# A nanobody on the strands and loops of a DUF4279 domain

The nanobody covered two kinds of surface on its target, a DUF4279 domain-containing protein from Cytophagales. One was a face of strands mixing small hydrophobic side chains with polar and acidic ones. The other was a neighboring loop rich in basic and aromatic residues.

Target: MPAAHSYVYFALQGHDFDPAEVTRRLGTEPTAAWRRGDKLRYNPSAKYACWQWQTRPAALLLDELVTQVVARFEDHAPAIVGLKQQFGLDSVLEIVLYVDVNDEAPAPALGHDLRTISFLYRTQTTTDVDIYRYDSREEE

Starting nanobody: QVQLVESGGGLVQAGGSLRLSCAASGSISKFLSVGWYRQAPGKQRELVAAIDRDGSIEYADSVKGRFTLSRDNAKNTVYLQMNSLKPEDTAVYYCNVEYFRDYWGQGTQVTVSS

Predicted starting complex, target first:
């Protein structure tokens, strides 16, 4: 696990599609992509294909990380919808949040502005938060 | 922190039964695939059983008829009922979720003695 830095990703997943077609139509290289049947680190044969774009893990506010994703993809909303309809894909905006359990550290804030909500609605994208706890006092 | 917690492993004699449980921290109904893999020492991890969101279940040939995968959406839990256990079923059993990425539990040991 990366030490202590949150990140956000946008992903498309479906049973049977070529991630290279997503790259071509969105004009953006993925940070990770695989096809159905590919061997993944612990998975001998992926059951679904996936295309993902992830922020670099960073000590930024969560809304700044979310905005990096929204800003990259919002102008492509019609293309995203087209890909989802053509290939039967699901889409997610996933927030991977690392929370410091040190009581002296401020708790993170998470909310979505109307720009983000508009992107999620226009593309029929769900959002999810995956929370990991760590203790900064133990990392010295 | 892993979102999946396995339980139910242990030592059992050949011909016996065990039931494995995997509790998920999120709603299992939204996952594209939920199931079990196993890994014996010195071997690659292999599929045991998986259920997709549509309810379709895939079993490895070596366990068909002996193992049954089920889920309880209200408890966010997936079960693997293992009957007629054989020494070759000895392995660490891992819960797996596919939801845009792979998620894995820490594993639970199953040991089948003759």
């Amino acid at each position: 696990m990366p030490a202590a830095h949150s990140y956000v990703y946008f992903a498309l997943q479906g049973h049977d599609f070529d991630p290279a077609e997503v790259t071509r139509r969105l004009g953006t290289e993925p940070t990770a992509a695989w096809r159905r049947g590919d061997k993944l680190r612990y998975n001998p044969s992926a059951k679904y294909a996936c295309w993902q774009w992830q922020t670099r893990p960073a000590a930024l506010l969560l809304d700044e990380l979310v905005t990096q994703v929204v800003a990259r993809f919002e102008d492509h909303a019609p293309a995203i919808v087209g890909l989802k309809q053509q290939f039967g894909l699901d889409s997610v905006l996933e927030i991977v949040l690392y929370v410091d359990v040190n009581d002296e550290a401020p708790a993170p804030a998470l909310g979505h502005d109307l720009r983000t909500i508009s992107f999620l609605y226009r593309t029929q994208t769900t959002t999810d938060v995956d929370i990991y706890r760590y203790d900064s006092r133990e990392e010295e | 922190q892993v979102q999946l917690v396995e339980s139910g492993g242990g030592l059992v004699q050949a011909g016996g039964s065990l039931r494995l449980s995997c509790a998920a921290s999120g709603s299992i109904s939204k996952f594209l695939s939920v199931g079990w893999y196993r890994q014996a020492p010195g071997k690659q991890r292999e599929l045991v059983a998986a259920i997709d969101r549509d309810g379709s279940i895939e079993y490895a040939d070596s366990v068909k008829g002996r193992f049954t995968l089920s889920r309880d959406n209200a408890k966010n839990t997936v079960y693997l009922q293992m009957n007629s256990l054989k020494p070759e079923d000895t392995a660490v059993y891992y819960c797996n979720v596919e939801y845009f990425r792979d998620y894995w539990g820490q594993g639970t040991q199953v040991t089948v003695s003759s």

All structures and outcomes here came from computation, not from experiment. Numbering runs sequentially along each chain rather than following an antibody scheme. Substitutions were always in the binder, and each design was compared with the template, the best sequence up to that point.

## CDR3, CDR1 and the strand face

Y99E/R101V/D102E ranked far lower than the starting template. Binder Y99 had only skimmed the strands, but R101 had hydrogen-bonded to target Q52 and Q54, and D102 to target N43. Valine cannot make such side-chain bonds, and CDR3 also became more acidic near the target's carboxylates. The variant could not be docked reliably, leaving the cause uncertain.

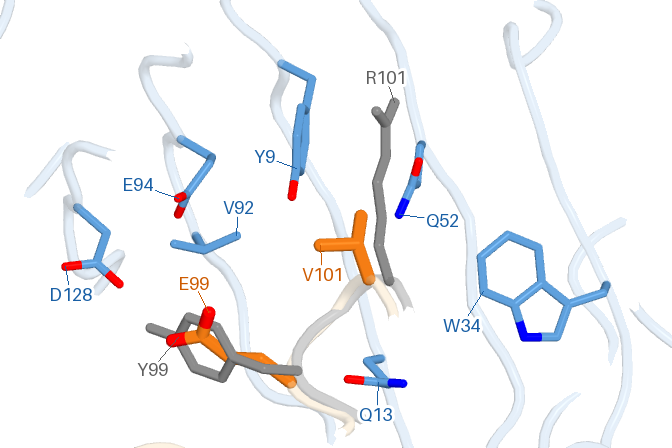
R101V and Y99E on the earlier pose near target Y9, Q52 and E94, with old side chains gray, new ones orange and target residues blue. In every panel, a dashed line is a polar contact in that particular model; the text follows the consensus of the predictions, so the two can differ.

L32Y/E98Q gave a large predicted gain and became the template. Like leucine, Y32 lay against target Q13 and Y48, but it also reached G14 and H15 and hydrogen-bonded to D90 and the Q13 backbone. Binder Q98 kept the bond to target N43 and added one to the K47 backbone, plausibly because an amide can donate as well as accept. The pose shifted, breaking binder K30's salt bridge with target D128 and leaving R101 paired with target D130.

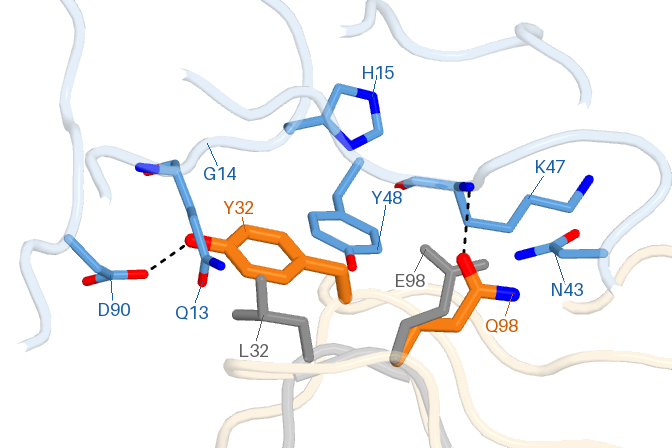
L32Y and E98Q among target Q13, H15, N43, K47 and D90.

## The binder's arginines and the target's acids

S33D/R53Y/R101V was predicted to diminish binding sharply, and no dependable pose emerged. Binder R53 and R101 had formed salt bridges with target D90 and D130. Losing both charges probably outweighed anything an aspartate at 33 could offer the adjacent target K47.

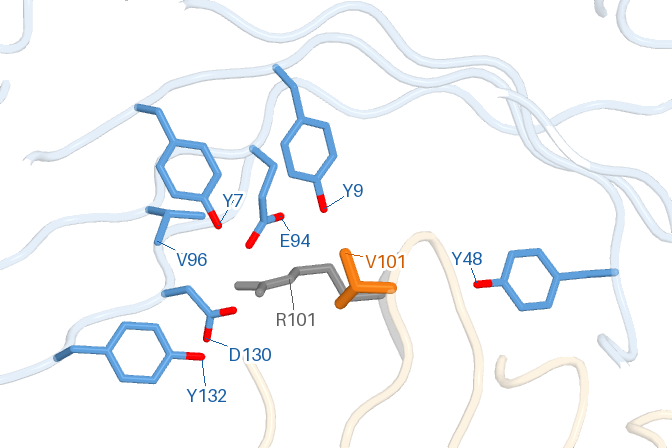
R101V near target E94, D130 and Y132.

R53L/R101Y ranked lower. Binder L53 rested against target H15, while Y101 only grazed the strands and Y48. Binder K30 took over the pairing with target D90, but nothing replaced the bridge to D130, suggesting that bulk was a poor exchange for charge.

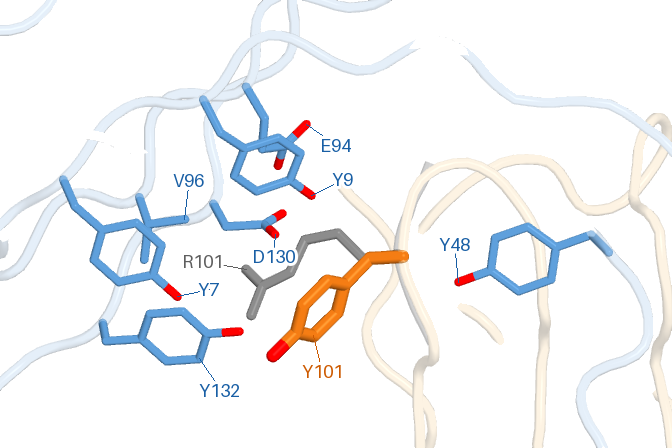
R101Y beside target Y9, Y48, E94 and D130.

S33Q/R53I brought a predicted loss. Binder Q33 leaned on target K47 as serine had, whereas I53 gave up the D90 salt bridge for a faint contact with H15. Binder Y32 also lost its bond to D90, and D52 its bridge to target R36, so the disturbance apparently spread through the local polar network.

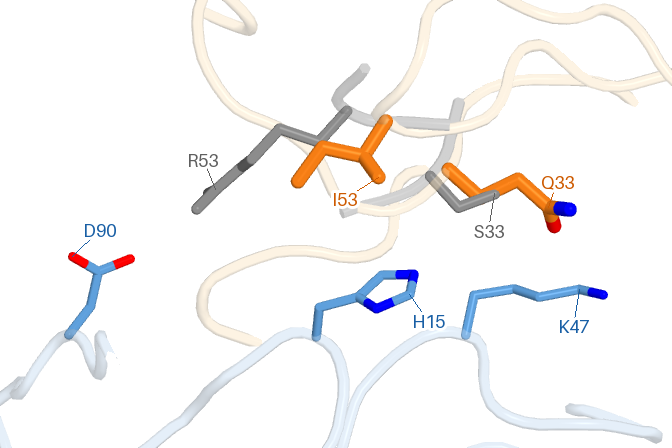
S33Q and R53I near target H15, K47 and D90.

## Side chains around target Q13

With Y32L/V34M, the design ranked lower. Binder L32 held on to target Q13 and Y48 but no longer reached G14, H15 or D90, which may explain the drop. Neither side chain at 34 touched the target consistently, although methionine could have altered the nanobody's internal packing.

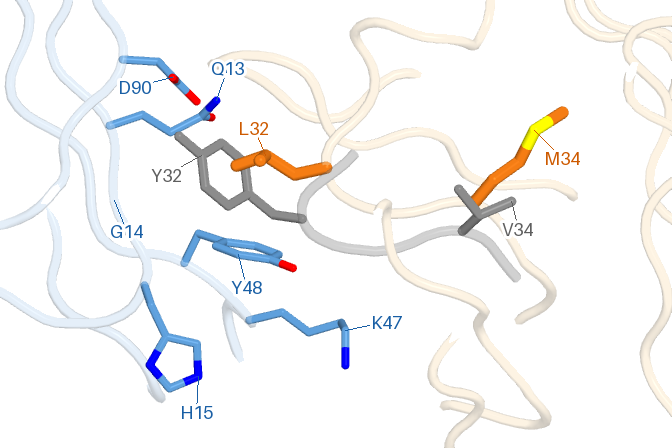
Y32L and V34M with target Q13, G14, H15, Y48 and D90.

F100W/R101K left the ranking essentially unchanged, and the template stayed. Binder W100 covered target V92 and D128 as phenylalanine had, and K101 preserved the D130 salt bridge, though not arginine's hydrogen bond to target Y132. Keeping a ring and a positive charge seemed sufficient in this pose.

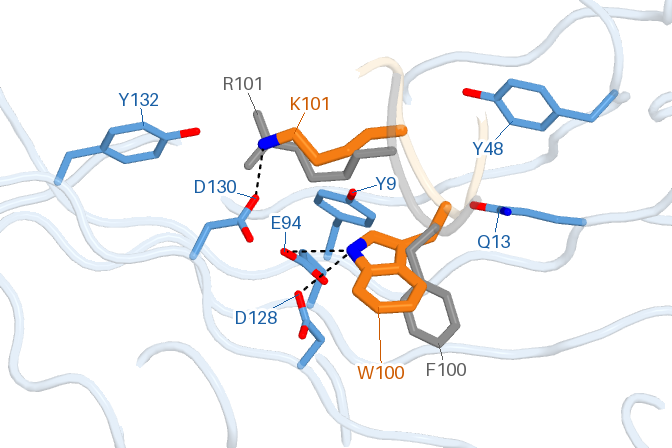
F100W and R101K near target Q13, D128, D130 and Y132.

Y32L/Q98N/R101F was predicted to diminish binding. Binder L32 again covered less than tyrosine. The shorter N98 bonded to target Q13 instead of N43 and the K47 backbone, and F101 traded the D130 bridge for a glancing contact with target Y9. The pose moved as well, so no single substitution could be blamed.

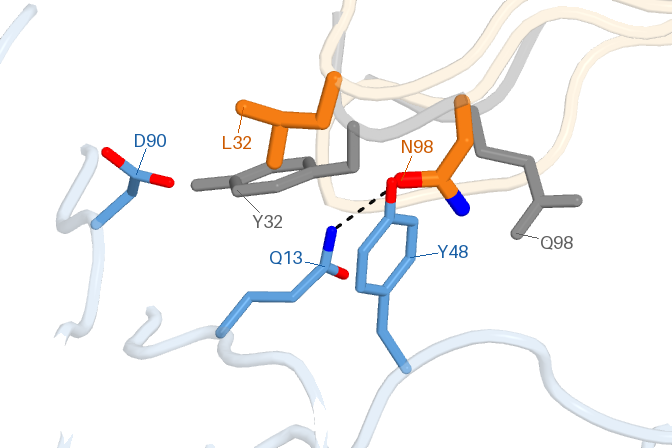
Y32L and Q98N near target Q13, Y48 and D90, with the old binder laid onto the new pose.

## Around target R36 and K47

D52E/Y103L ranked higher and was carried forward as the template. Binder D52 had paired with target R36, and the longer glutamate reached K47 too. Meanwhile, L103 surrendered tyrosine's hydrogen bonds to target D128 and D130. The extended salt bridging was the likelier source of the gain, though it was not tested alone.

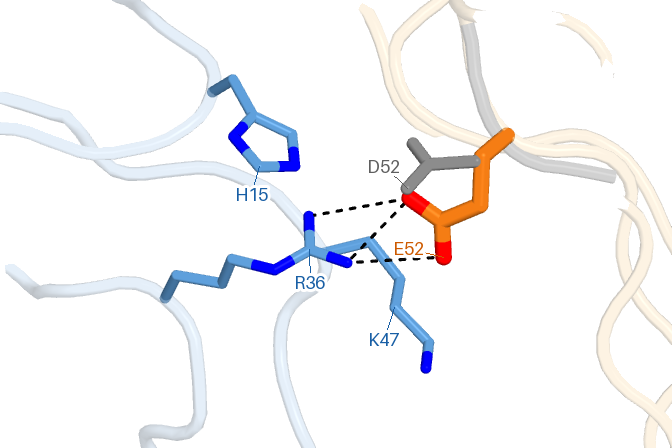
D52E with target H15, R36 and K47.

A large predicted loss followed Y32N/E52Y, for which no trustworthy complex was found. Asparagine was probably too small to span target Q13, G14, H15 and Y48 as binder Y32 had, and tyrosine at 52 lacked the charge that had engaged target R36 and K47.

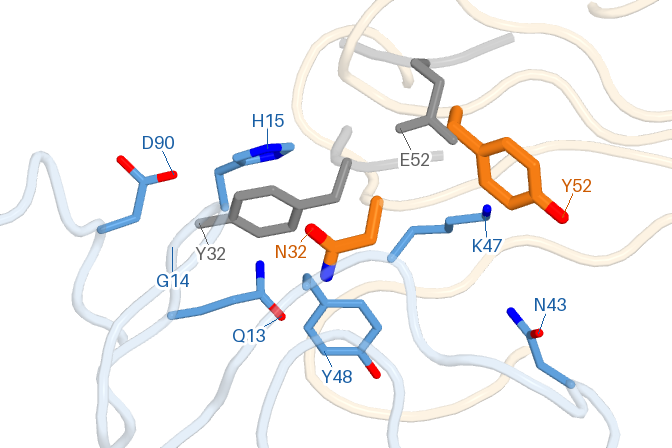
Y32N and E52Y amid target Q13, H15, K47 and Y48.

S33I/Q98P ranked far lower and also lacked a reliable pose. Proline removed the amide with which binder Q98 had bonded to target N43 and the K47 backbone, and it may have distorted CDR3. The branched I33 could also have crowded target K47, which serine had already touched.

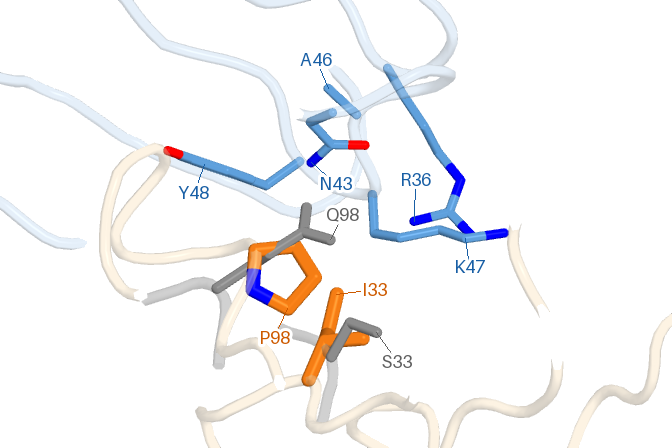
Q98P and S33I on the earlier pose, beside target N43, K47 and Y48.

Y32D/S33D was predicted to diminish binding greatly. Binder D33 did form a salt bridge with target K47 and a hydrogen bond to Y48. However, the pose shifted, D32 lost the ring's contacts and sat near the like-charged target D128, and binder E52 parted from target R36. An attractive new ion pair did not make up for these changes.

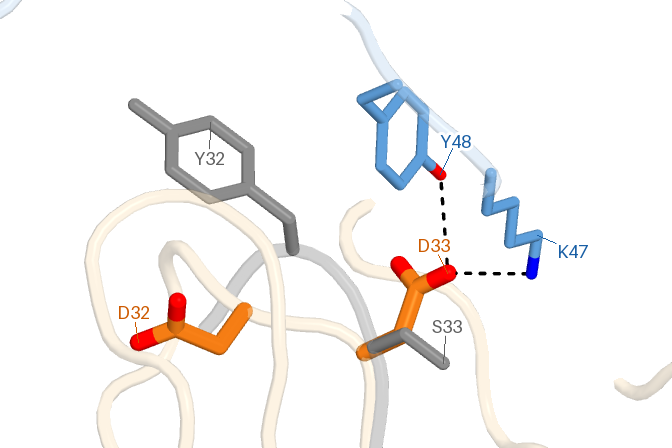
Y32D and S33D near target K47 and Y48, with the old binder laid onto the new pose.

## Where CDR1 and CDR3 meet the target

Y32N/R101M produced a predicted loss. Binder N32 hydrogen-bonded to target Q13 and touched Y48, but left G14, H15 and D90 behind. M101 settled against target Y9, offering arginine's flexibility without the charge that had held D130. Either change could have contributed.

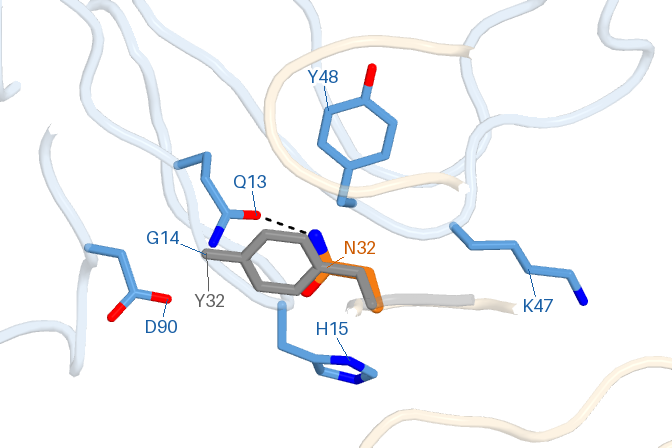
Y32N near target Q13, G14, H15, Y48 and D90.

Y99R/F100Y ranked about level with the template, which was retained. Binder residue 99 remained peripheral, merely brushing target Q13 and Y48. Y100 kept the backbone bonds to target Y9 and Q13 and the contacts with V92 and D128, and its added contact with T126 brought no evident benefit.

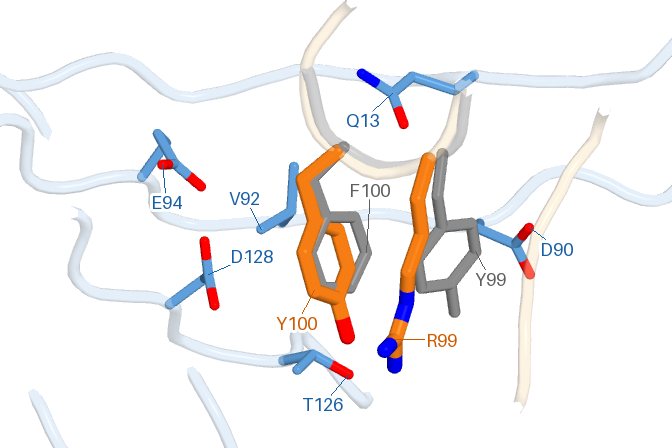
F100Y and Y99R near target Q13, V92, T126 and D128.

Y32L/S33A/L103Y was predicted to boost binding and became the template. Binder L32 lay against target Q13, G14 and Y48, and the restored Y103 hydrogen-bonded to target D130. A33 stayed against target K47, now joined by binder L47 and A50, while E52 lost its bridge to that lysine. Since Y32L had appeared in lower-ranking designs, closer packing around the lysine's aliphatic stem or the return of Y103 may have supplied the gain.

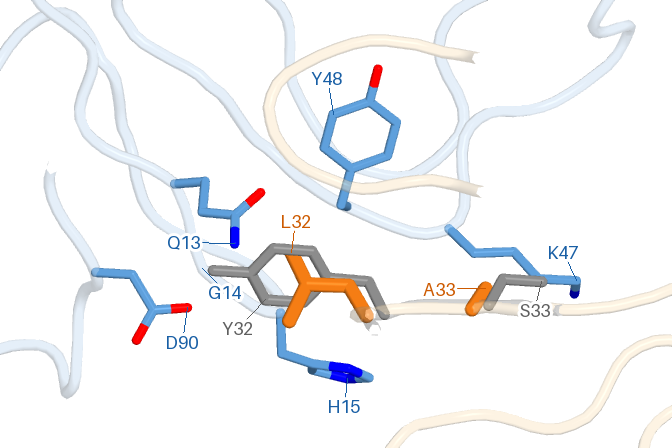
Y32L and S33A with target Q13, G14, K47 and Y48.

L32F/D102T ranked far lower. Binder F32 touched the same target residues as leucine. T102 kept a hydrogen bond to target N43 but lost aspartate's bonds to Y48. Binder L47 and A50 also left target K47, and binder R45 left target Y42. The hold on the target's loop seemed to loosen, although either substitution could have caused this.

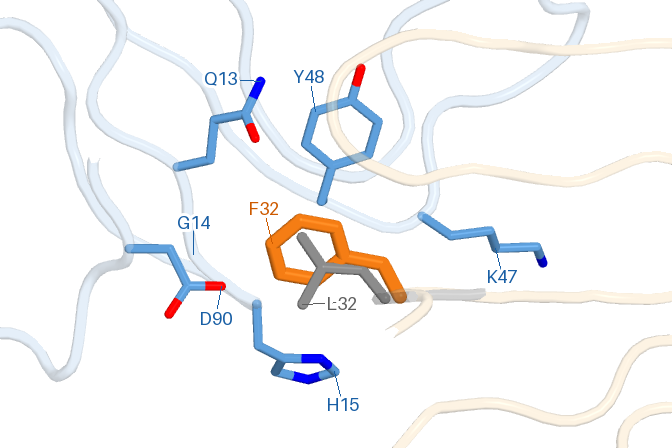
L32F beside target Q13, G14, K47 and Y48.

The pair F100L/R101G led to a predicted loss. In this template, binder F100 nestled among target A11, L12, Q13, D90, S91 and V92, while R101 hydrogen-bonded to target Y7 and lay against Y9. L100 covered a smaller patch, at target Q13, V92 and E94, and G101 offered only a backbone bond to Y48. Both probably left the strand face less well filled.

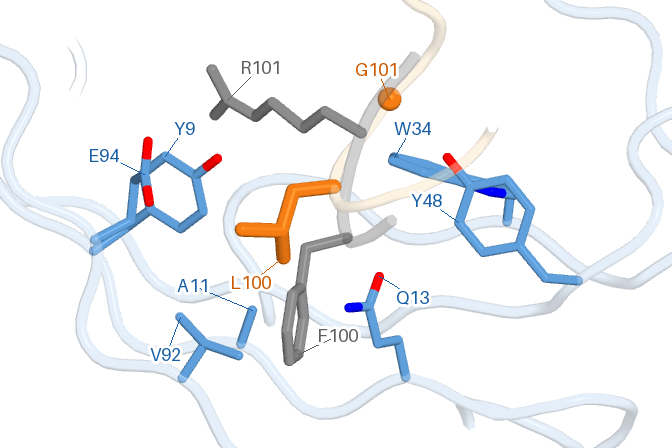
F100L and R101G near target Y9, A11, Q13, Y48 and V92.

## What this target wants

The best design overall came from Y32L/S33A/L103Y and ranked far higher than the start, with a confidently predicted interface. Because positions 32 and 103 had reverted, its net changes were S33A/D52E/E98Q.

Final nanobody: QVQLVESGGGLVQAGGSLRLSCAASGSISKFLAVGWYRQAPGKQRELVAAIERDGSIEYADSVKGRFTLSRDNAKNTVYLQMNSLKPEDTAVYYCNVQYFRDYWGQGTQVTVSS

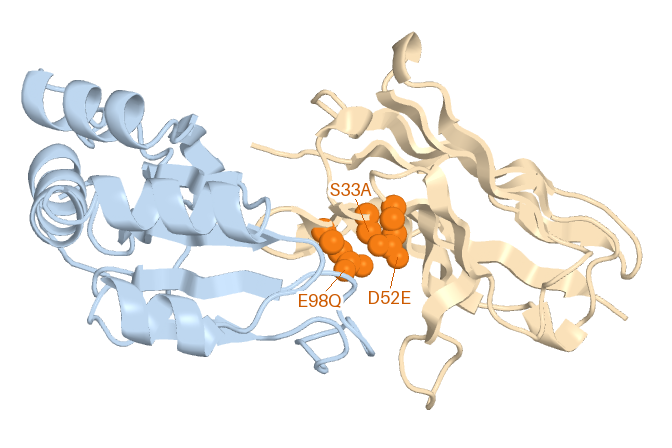
The final complex, with the target pale blue, the binder pale orange and side chains that differ from the start as orange spheres.

Substitutions always came in groups, so preferences at single positions remain inferences. Along the target's loop, the predictions favored glutamine at binder position 98 for target N43 and the K47 backbone, aspartate at 102 for N43 and Y48, and glutamate at 52 for R36. They also favored a small residue at 33, with binder L47 and A50 helping to enclose target K47. Binder Y37, R45 and W104 provided framework contacts with target residues 42 to 44.

On the strands, the predictions favored an aromatic ring at binder position 100 over target V92, arginine at 53 opposite target D90, and arginine or lysine at 101, whose partners varied with the pose. Position 32 suited leucine or tyrosine depending on its neighbors, and tyrosine at 103 could bond to target D130.

The predictions argued against uncharged replacements at binder positions 53 and 101, small polar or acidic residues at 32, and changes that sacrificed the hydrogen bonds from 98 and 102 to the target's loop.